The starting design is an antibody Fv modelled against small ribosomal subunit protein uS17 from Verrucomicrobiota, with its heavy-chain loops lying across the target's strands.

Target sequence: MSERNSRKDLIGIVSSRSGDKTIKVTYFYKIPHPLYKKEIKRKTVLHVHDDKNECKVGDKVEVMETRPLSKLKRWRVVRVVETAPTI

Starting design: VH: QVQLVESGGGVVQPGRSLRLSCAASGFNFNLYVIHWVRQAPGKGLEWVAVMNIIMDEIDYVDSVKGRFTISRDNSKNTLYLQMNRLRAEDTAVYYCARNQNDLDSEDPYYLNKGMEVWGQGTTVTVSS VL: DIQMTQSPSSLSASVGDRVTITCRASQGIYDNLGWYQQKPGKAPKRLIYAASSLQSGVPSRFSGSGSGTEFTLTISSVQPEDFVTYYCLQTLDYPLTFGGGTKVEIK

Predicted complex (target, then binder):
Amino acid sequence: MSERNSRKDLIGIVSSRSGDKTIKVTYFYKIPHPLYKKEIKRKTVLHVHDDKNECKVGDKVEVMETRPLSKLKRWRVVRVVETAPTI
Amino acid sequence: QVQLVESGGGVVQPGRSLRLSCAASGFNFNLYVIHWVRQAPGKGLEWVAVMNIIMDEIDYVDSVKGRFTISRDNSKNTLYLQMNRLRAEDTAVYYCARNQNDLDSEDPYYLNKGMEVWGQGTTVTVSS
Amino acid sequence: DIQMTQSPSSLSASVGDRVTITCRASQGIYDNLGWYQQKPGKAPKRLIYAASSLQSGVPSRFSGSGSGTEFTLTISSVQPEDFVTYYCLQTLDYPLTFGGGTKVEIK
Repeated sequence: MSERNSRKDLIGIVSSRSGDKTIKVTYFYKIPHPLYKKEIKRKTVLHVHDDKNECKVGDKVEVMETRPLSKLKRWRVVRVVETAPTI
Repeated sequence: QVQLVESGGGVVQPGRSLRLSCAASGFNFNLYVIHWVRQAPGKGLEWVAVMNIIMDEIDYVDSVKGRFTISRDNSKNTLYLQMNRLRAEDTAVYYCARNQNDLDSEDPYYLNKGMEVWGQGTTVTVSS
Repeated sequence: DIQMTQSPSSLSASVGDRVTITCRASQGIYDNLGWYQQKPGKAPKRLIYAASSLQSGVPSRFSGSGSGTEFTLTISSVQPEDFVTYYCLQTLDYPLTFGGGTKVEIK
């Protein structure tokens, strides 16, 4: 009910590993275009704490907003929703 | 060496079914949107279907809706096109094609740059 | 659905000629337009993406221009290997739609 009592959760794709316990997750969504009548796709790159180092590139993950852990890192991994195939 | 290889084409009678395969190698399948595109003999290109794993999107051209089903098997890094109730107008070379992804761009707008990698195609002939 | 009208359907040119191919979209598509080349018996090959961006490895004689609804592929000095078929593709929305194609023939 109230957003003040819960952090935002998003589902995205792990697009890279940035270092120990840090990943980039790309989140895609759609918005109405301000000038045209078609929907457009947008993306946001999130800097995410992967405390267990369990995520790999291509995994679909649920992430949650958290207090800032560094300059850019404001999210943490909640779970791996779907694992990427090994190549 | 990024590669897509189609298979499963053949000659079938109208009303029958075929399943096409698109085997991917050299890249992470989950990071890319994959399309099926077909070309009837002597005709132009026609987009058929898309599997957009990233945004959980599947869509089809109207002429195949309800008859064709796109699916994937992550363990085999393979995309499928199940084609049911085939008609003569489904006769074509079928290509799978990998869309260029947009994961590393700083632009907040997603730009679909189109199909950068194509397979060699597999031929489907539907005739009596 | 977004319709793509490609013209001409065919043209004749001599080596060294400037060739221009046009696509028109039935509605605005920004720069969500690609140009593809197809040699007989082969899969298509992307030449241009985002209306004007040249694919790596494609000769600089190819260029794309336009936005919104009108788009042009130009070959500044056509070469023997360029006498093949070209397609535009809109990539704004599903179903993705190709133009009808332009066959470039040697005069």

All structures and outcomes here are computed rather than measured, and real binding may differ. Numbering is sequential along each chain. Binder residues are marked heavy or light, and all others belong to the target.

Heavy Ile54, Met55, Leu103 and Tyr110 gather around target Phe28, while heavy Pro108 and Tyr110 pair with the backbone of target Lys43 and Lys41, respectively. Acidic side chains meet several target lysines, and the first heavy loop reaches target Val57, Gly58 and Pro85. This design is the first reference, and a variant replaces the reference only when predicted to bind better.

Variant 1. If heavy methionine 55 is changed to tryptophan, the binder is predicted to bind about equally well. Both side chains rest against Phe28, Tyr29, Lys30 and Lys41, though heavy Asn30 loses its hold on Gly58. The larger ring seems to fit without adding much.

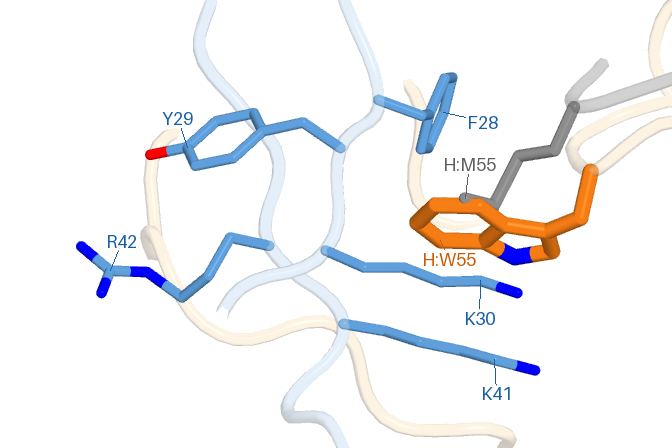
Heavy methionine 55 to tryptophan, with the old side chain gray, the new one orange, and target residues including Phe28, Tyr29, Lys30 and Lys41 blue. Each close-up shows one of several predicted models, with close polar atoms joined by dashes; the discussion ignores those that don't recur across predictions.

Variant 2. Expected effect on affinity of heavy asparagine 52 to aspartate: essentially none. The asparagine only grazes Lys41, and the aspartate finds no lasting partner. Elsewhere, contacts shift without net benefit, including a new salt bridge from light Asp93 to Lys41.

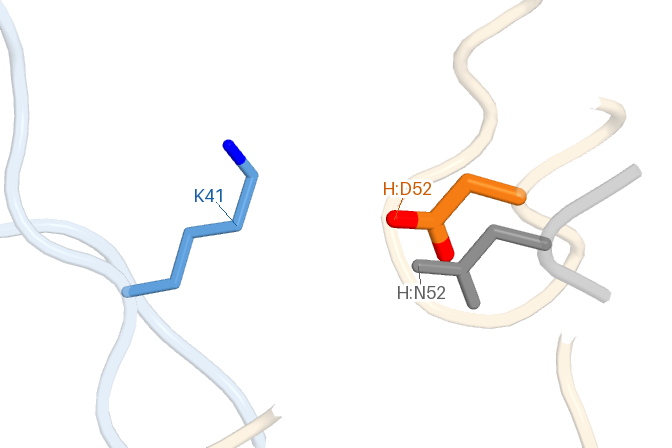
Heavy asparagine 52 to aspartate, beside target Lys41.

Variant 3. With heavy isoleucine 54 to proline and light tyrosine 30 to aspartate in place, the modelled binder plausibly binds worse. The isoleucine lay against Ile13 and Phe28, and the tyrosine against His33 and Tyr36. The variant cannot be placed reliably, and this comparison does not separate the mutations.

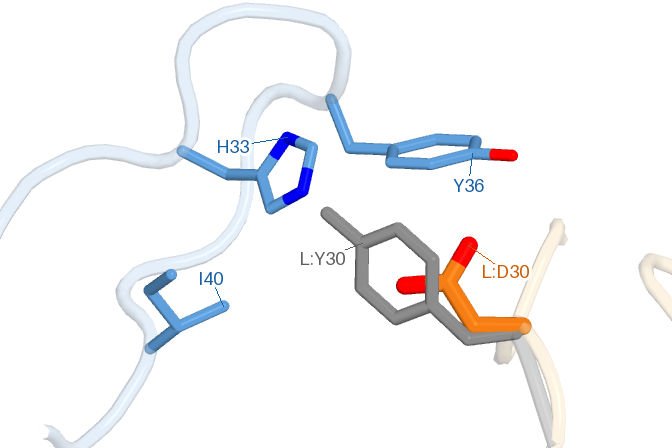
Light tyrosine 30 to aspartate, overlaid on the reference pose near target His33, Tyr36 and Ile40.

Variant 4. The prediction for heavy asparagine 28 to aspartate is impaired binding. The amide made a hydrogen bond to the Val57 backbone. Aspartate cannot act as a donor, which may explain the loss, though its own placement is uncertain.

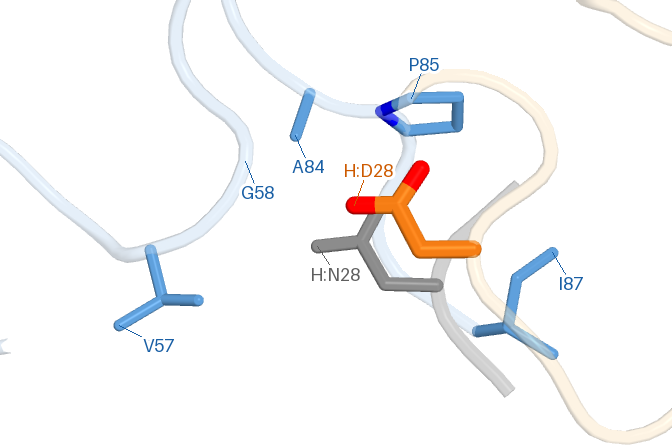
Heavy asparagine 28 to aspartate, near target Val57, Gly58 and Pro85.

Variant 5. Once heavy isoleucine 54 to alanine and light tyrosine 30 to aspartate are introduced, predicted binding weakens. No dependable arrangement emerges. Both mutations shrink side chains, so less cover over Ile13 and Phe28, or over His33 and Tyr36, could be responsible.

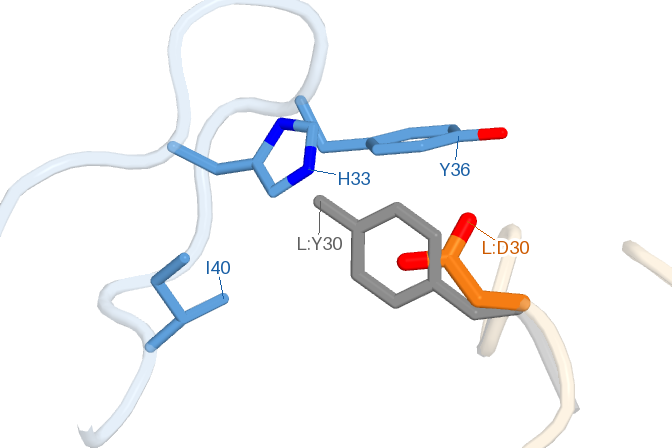
Light tyrosine 30 to aspartate, superimposed on the reference pose beside target His33, Tyr36 and Ile40.

Variant 6. If heavy phenylalanine 27 goes to leucine and heavy leucine 103 to phenylalanine, the binder is expected to bind worse. Heavy Phe27 only brushed Ile87, whereas heavy Leu103 sat on Ser15, Thr26 and Phe28. A ring might crowd that patch, or the first loop might lose internal support, but the new geometry is too uncertain to tell.

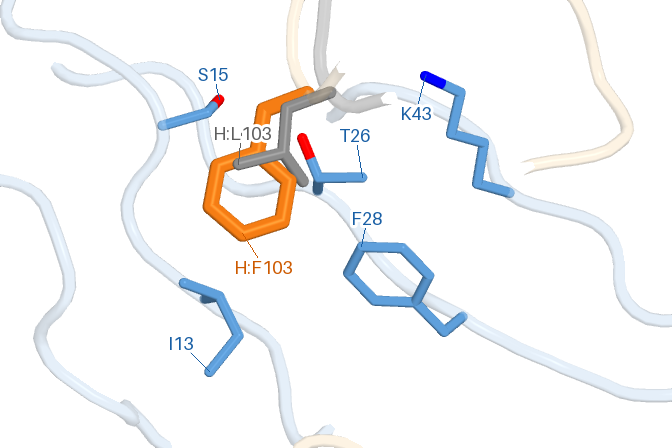
Heavy leucine 103 to phenylalanine, near target Ser15, Thr26 and Phe28.

Variant 7. Computed effect on affinity of heavy tyrosine 110 to histidine: little or none. Histidine keeps the packing against Phe28 and Lys41 and the backbone bond to Lys41. A smaller aromatic ring appears adequate, despite some rearranged contacts elsewhere.

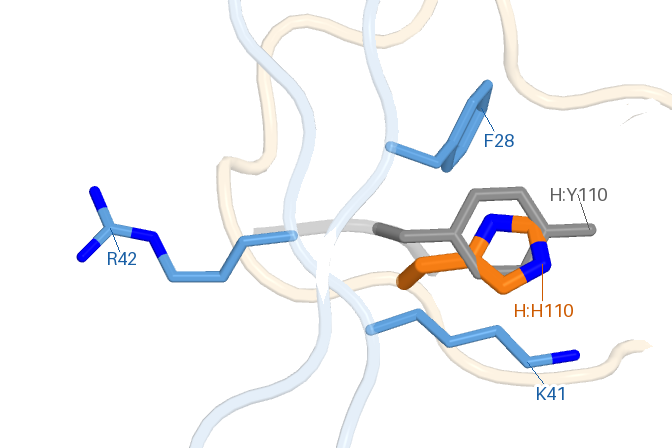
Heavy tyrosine 110 to histidine, with target Phe28, Lys41 and Arg42.

Variant 8. With heavy serine 105 to arginine in place, the model suggests poorer binding. The serine's backbone was hydrogen-bonded to Lys43, and the arginine's contacts are unresolved. A long, positive side chain is probably unwelcome near Lys24 and Lys43.

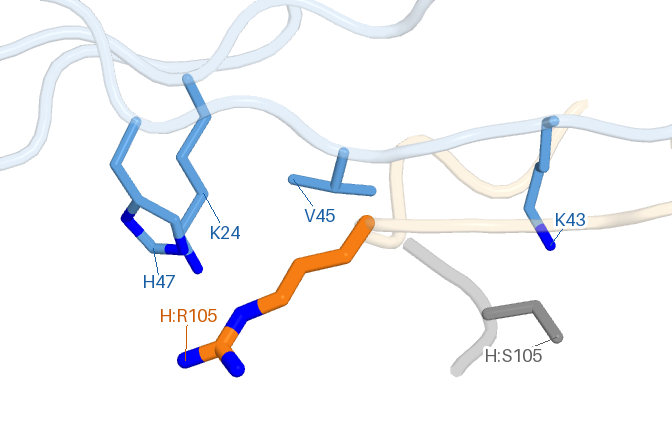
Heavy serine 105 to arginine, overlaid on the reference pose near target Lys24, Lys43, Val45 and His47.

Variant 9. The prediction for heavy tyrosine 110 to phenylalanine is essentially unaltered binding. The ring still meets Phe28 and Lys41, although the backbone bond to Lys41 drops out. The hydroxyl looks dispensable, and the starting design remains the reference.

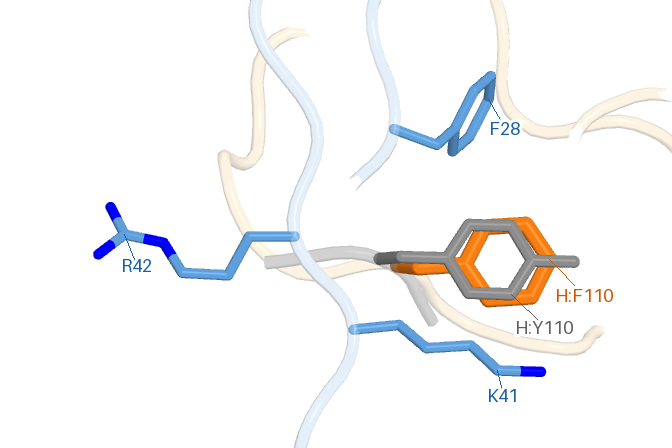
Heavy tyrosine 110 to phenylalanine, with target Phe28, Lys41 and Arg42.

Variant 10. Once heavy isoleucine 54 to proline is introduced alone, predicted binding becomes much tighter. Proline touches Ile13 and Phe28 just as isoleucine did, while heavy Asn28 gains contact with Pro85 and light Tyr30 leaves Tyr36. These shifts hardly explain so large a gain; proline may fix the loop in a suitable shape. This variant becomes the reference. Variant 3 differs from it only by light Asp30, which implicates that aspartate in the earlier loss.

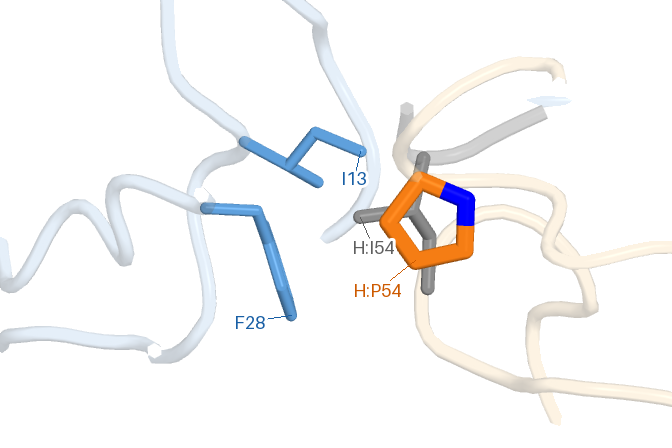
Heavy isoleucine 54 to proline, beside target Ile13 and Phe28.

Variant 11. If heavy glutamate 57 is changed to leucine, the binder is predicted to bind far worse. The glutamate formed salt bridges with Lys30 and Lys41, which leucine cannot do. The variant has no settled placement, and the missing charge is a likely cause.

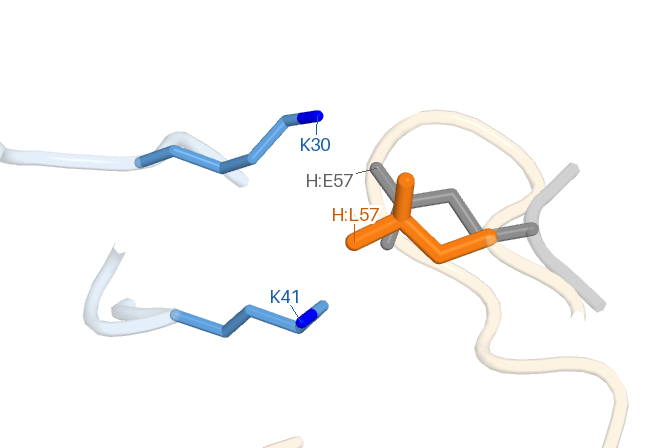
Heavy glutamate 57 to leucine, overlaid on the reference pose beside target Lys30 and Lys41.

Variant 12. Expected effect on affinity of heavy proline 54 to alanine: strongly detrimental. The fit against Ile13 and Phe28 gives way to an uncertain complex. Alanine has neither proline's rigidity nor isoleucine's bulk, and this position may need at least one of them.

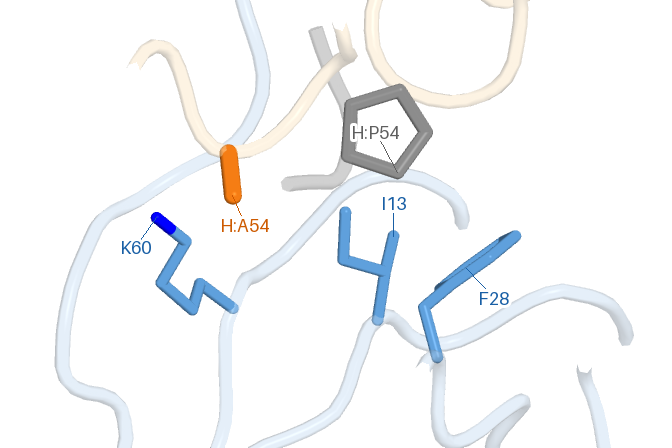
Heavy proline 54 to alanine, superimposed on the reference pose near target Ile13, Phe28 and Lys60.

Variant 13. With heavy leucine 31 to isoleucine and heavy proline 108 to tryptophan in place, modelled binding is far poorer. In the reference, the leucine touches Ile13, while the proline rests on Arg42 and pairs with the Lys43 backbone. The new contacts cannot be trusted. Tryptophan could disturb that pairing, but either mutation may contribute.

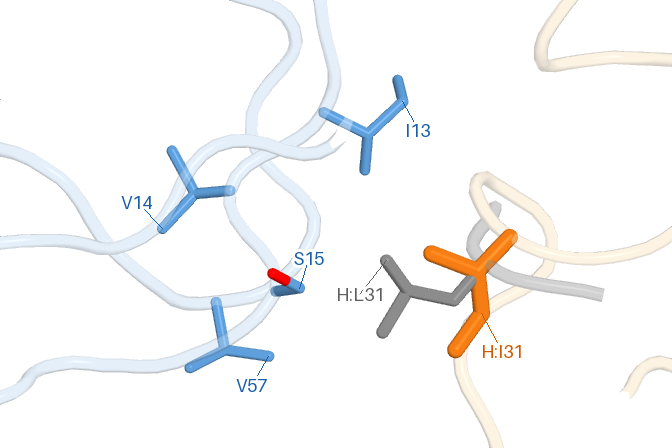
Heavy leucine 31 to isoleucine, near target Ile13, Val14, Ser15 and Val57.

Variant 14. The prediction for heavy tyrosine 110 to asparagine is severely impaired binding. The reference tyrosine spans Phe28, Lys41, Arg42 and Lys43, whereas the variant finds no clear seat. Since histidine and phenylalanine were tolerated in the starting design, an aromatic ring seems to be what matters.

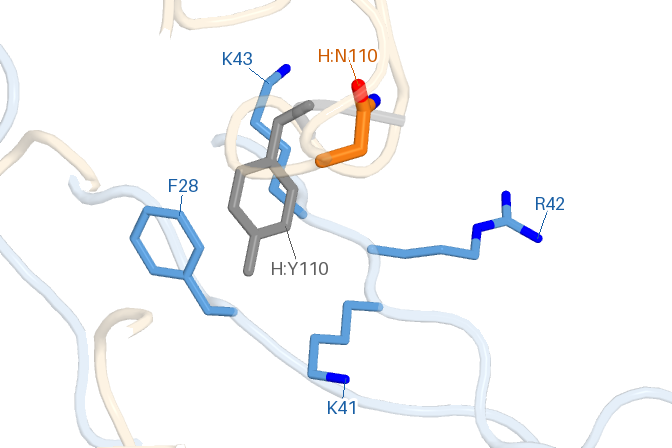
Heavy tyrosine 110 to asparagine, overlaid on the reference pose with target Phe28, Lys41, Arg42 and Lys43.

Variant 15. Once heavy asparagine 30 to phenylalanine is introduced, the design becomes a weaker binder in the model. The ring lies against Gly58, Ala84 and Pro85 but gives up the hydrogen bond to the Gly58 backbone, and heavy Asn28 and Phe29 lose contact with target Pro85. The added packing apparently does not repay those losses.

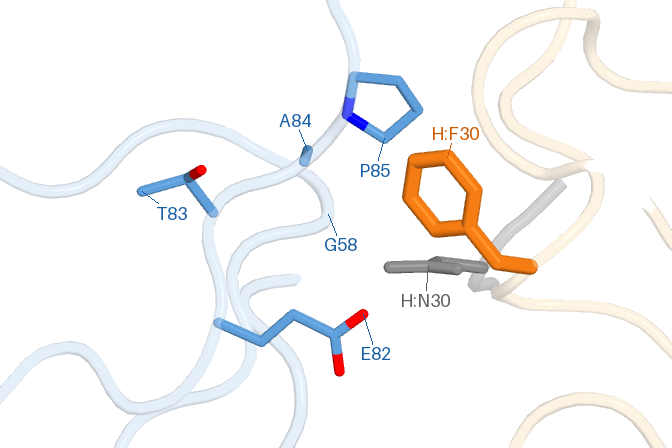
Heavy asparagine 30 to phenylalanine, near target Gly58, Ala84 and Pro85.

Variant 16. If heavy asparagine 30 goes to histidine and heavy leucine 31 to phenylalanine, the binder is expected to bind far worse. The asparagine bonded to the Gly58 backbone and the leucine touched Ile13. Adjacent rings may overfill this space, but their positions are unreliable and neither can be singled out.

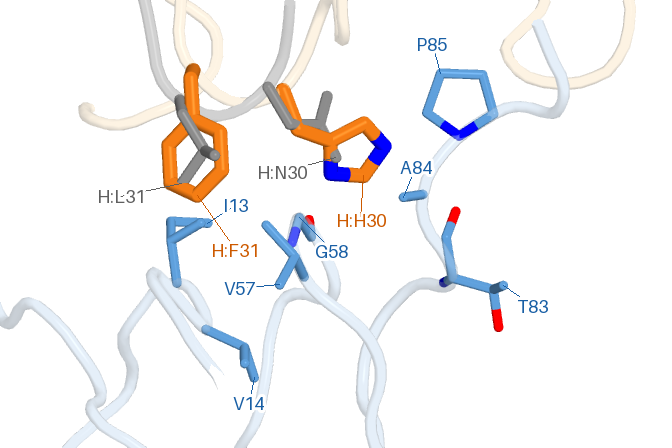
Heavy asparagine 30 to histidine and heavy leucine 31 to phenylalanine, near target Ile13, Gly58 and Pro85.

Variant 17. Predicted effect on affinity of heavy asparagine 28 to valine with heavy asparagine 52 to aspartate: beneficial. Valine drops the Val57 backbone bond but keeps contact with nonpolar Pro85 and Ile87. The aspartate now forms a salt bridge with Lys41, while the bridge from heavy Asp56 to Lys60 disappears. Both mutations enter the reference. Neither earns sole credit, since heavy Asp52 was neutral in an earlier background and valine is untested alone. The Val57 bond now looks expendable, so variant 4 may instead reflect a charge placed beside a nonpolar patch.

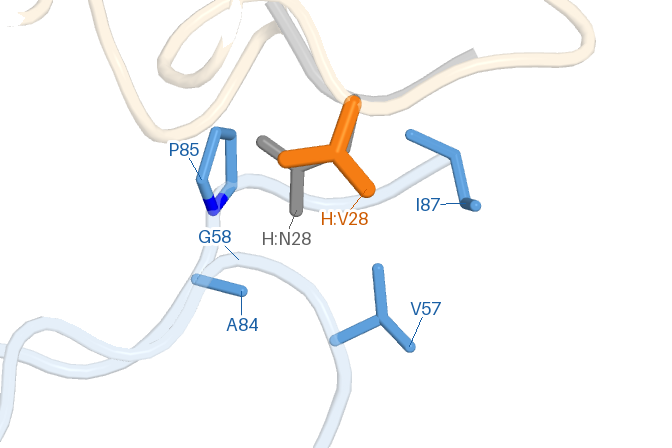
Heavy asparagine 28 to valine, near target Val57, Pro85 and Ile87.

Variant 18. With heavy leucine 103 to proline in place, the modelled binder plausibly binds better. Packing against Thr26 gives way to a hydrogen bond from the proline's backbone to that residue. Heavy Asp104 gains hydrogen bonds to Ser15 and Ser16, and heavy Ser105 adds another to Lys43. Proline may shape the loop so that its polar neighbours reach the target. The mutation is kept.

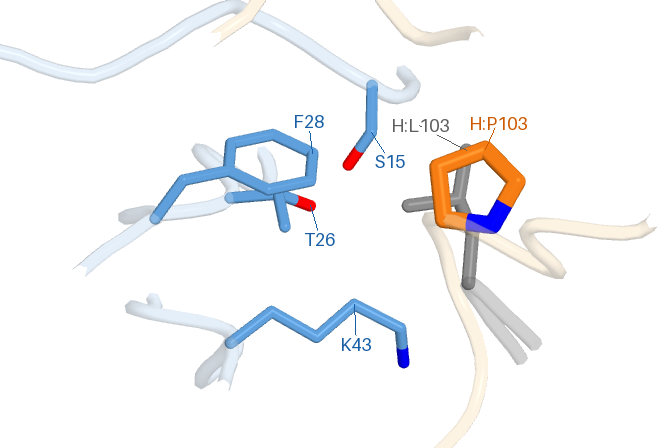
Heavy leucine 103 to proline, with target Ser15, Thr26, Phe28 and Lys43.

The best design overall is variant 18, which carries heavy Val28, Asp52, Pro54 and Pro103. Its interface is modelled with confidence, and it is predicted to bind far better than the start.

Final design: VH: QVQLVESGGGVVQPGRSLRLSCAASGFVFNLYVIHWVRQAPGKGLEWVAVMDIPMDEIDYVDSVKGRFTISRDNSKNTLYLQMNRLRAEDTAVYYCARNQNDPDSEDPYYLNKGMEVWGQGTTVTVSS VL: DIQMTQSPSSLSASVGDRVTITCRASQGIYDNLGWYQQKPGKAPKRLIYAASSLQSGVPSRFSGSGSGTEFTLTISSVQPEDFVTYYCLQTLDYPLTFGGGTKVEIK

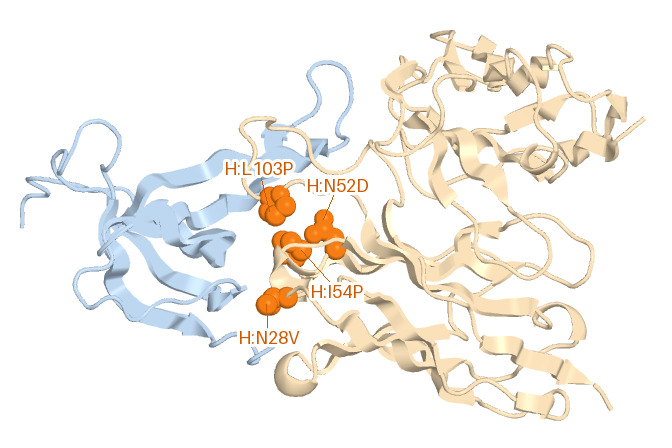
The whole final complex, with the target pale blue, the binder pale orange and the side chains that differ from the start as orange spheres.

The predictions favor nonpolar cover over target Ile13 and Phe28, supplied by heavy Leu31, Pro54 and Met55 and an aromatic ring at heavy 110. Tryptophan is tolerated at heavy 55, as are histidine and phenylalanine at heavy 110. Around this centre they favor acids facing lysines: heavy Glu57 at Lys30 and Lys41, heavy Asp52 at Lys41, and light Asp93 at Lys38, though the last is untested by mutation.

Proline is preferred at heavy 54 and 103, probably for loop shape, with the third heavy loop keeping its backbone bonds to Lys43. In the first heavy loop, the favored arrangement sets a small nonpolar side chain at heavy 28 against Pro85 and Ile87 and keeps heavy Asn30 bonded to the Gly58 backbone.

The predictions disfavor aspartate at heavy 28 or light 30, phenylalanine at heavy 30, alanine at heavy 54 and arginine at heavy 105. They also argue against removing the acid at heavy 57 or the ring at heavy 110.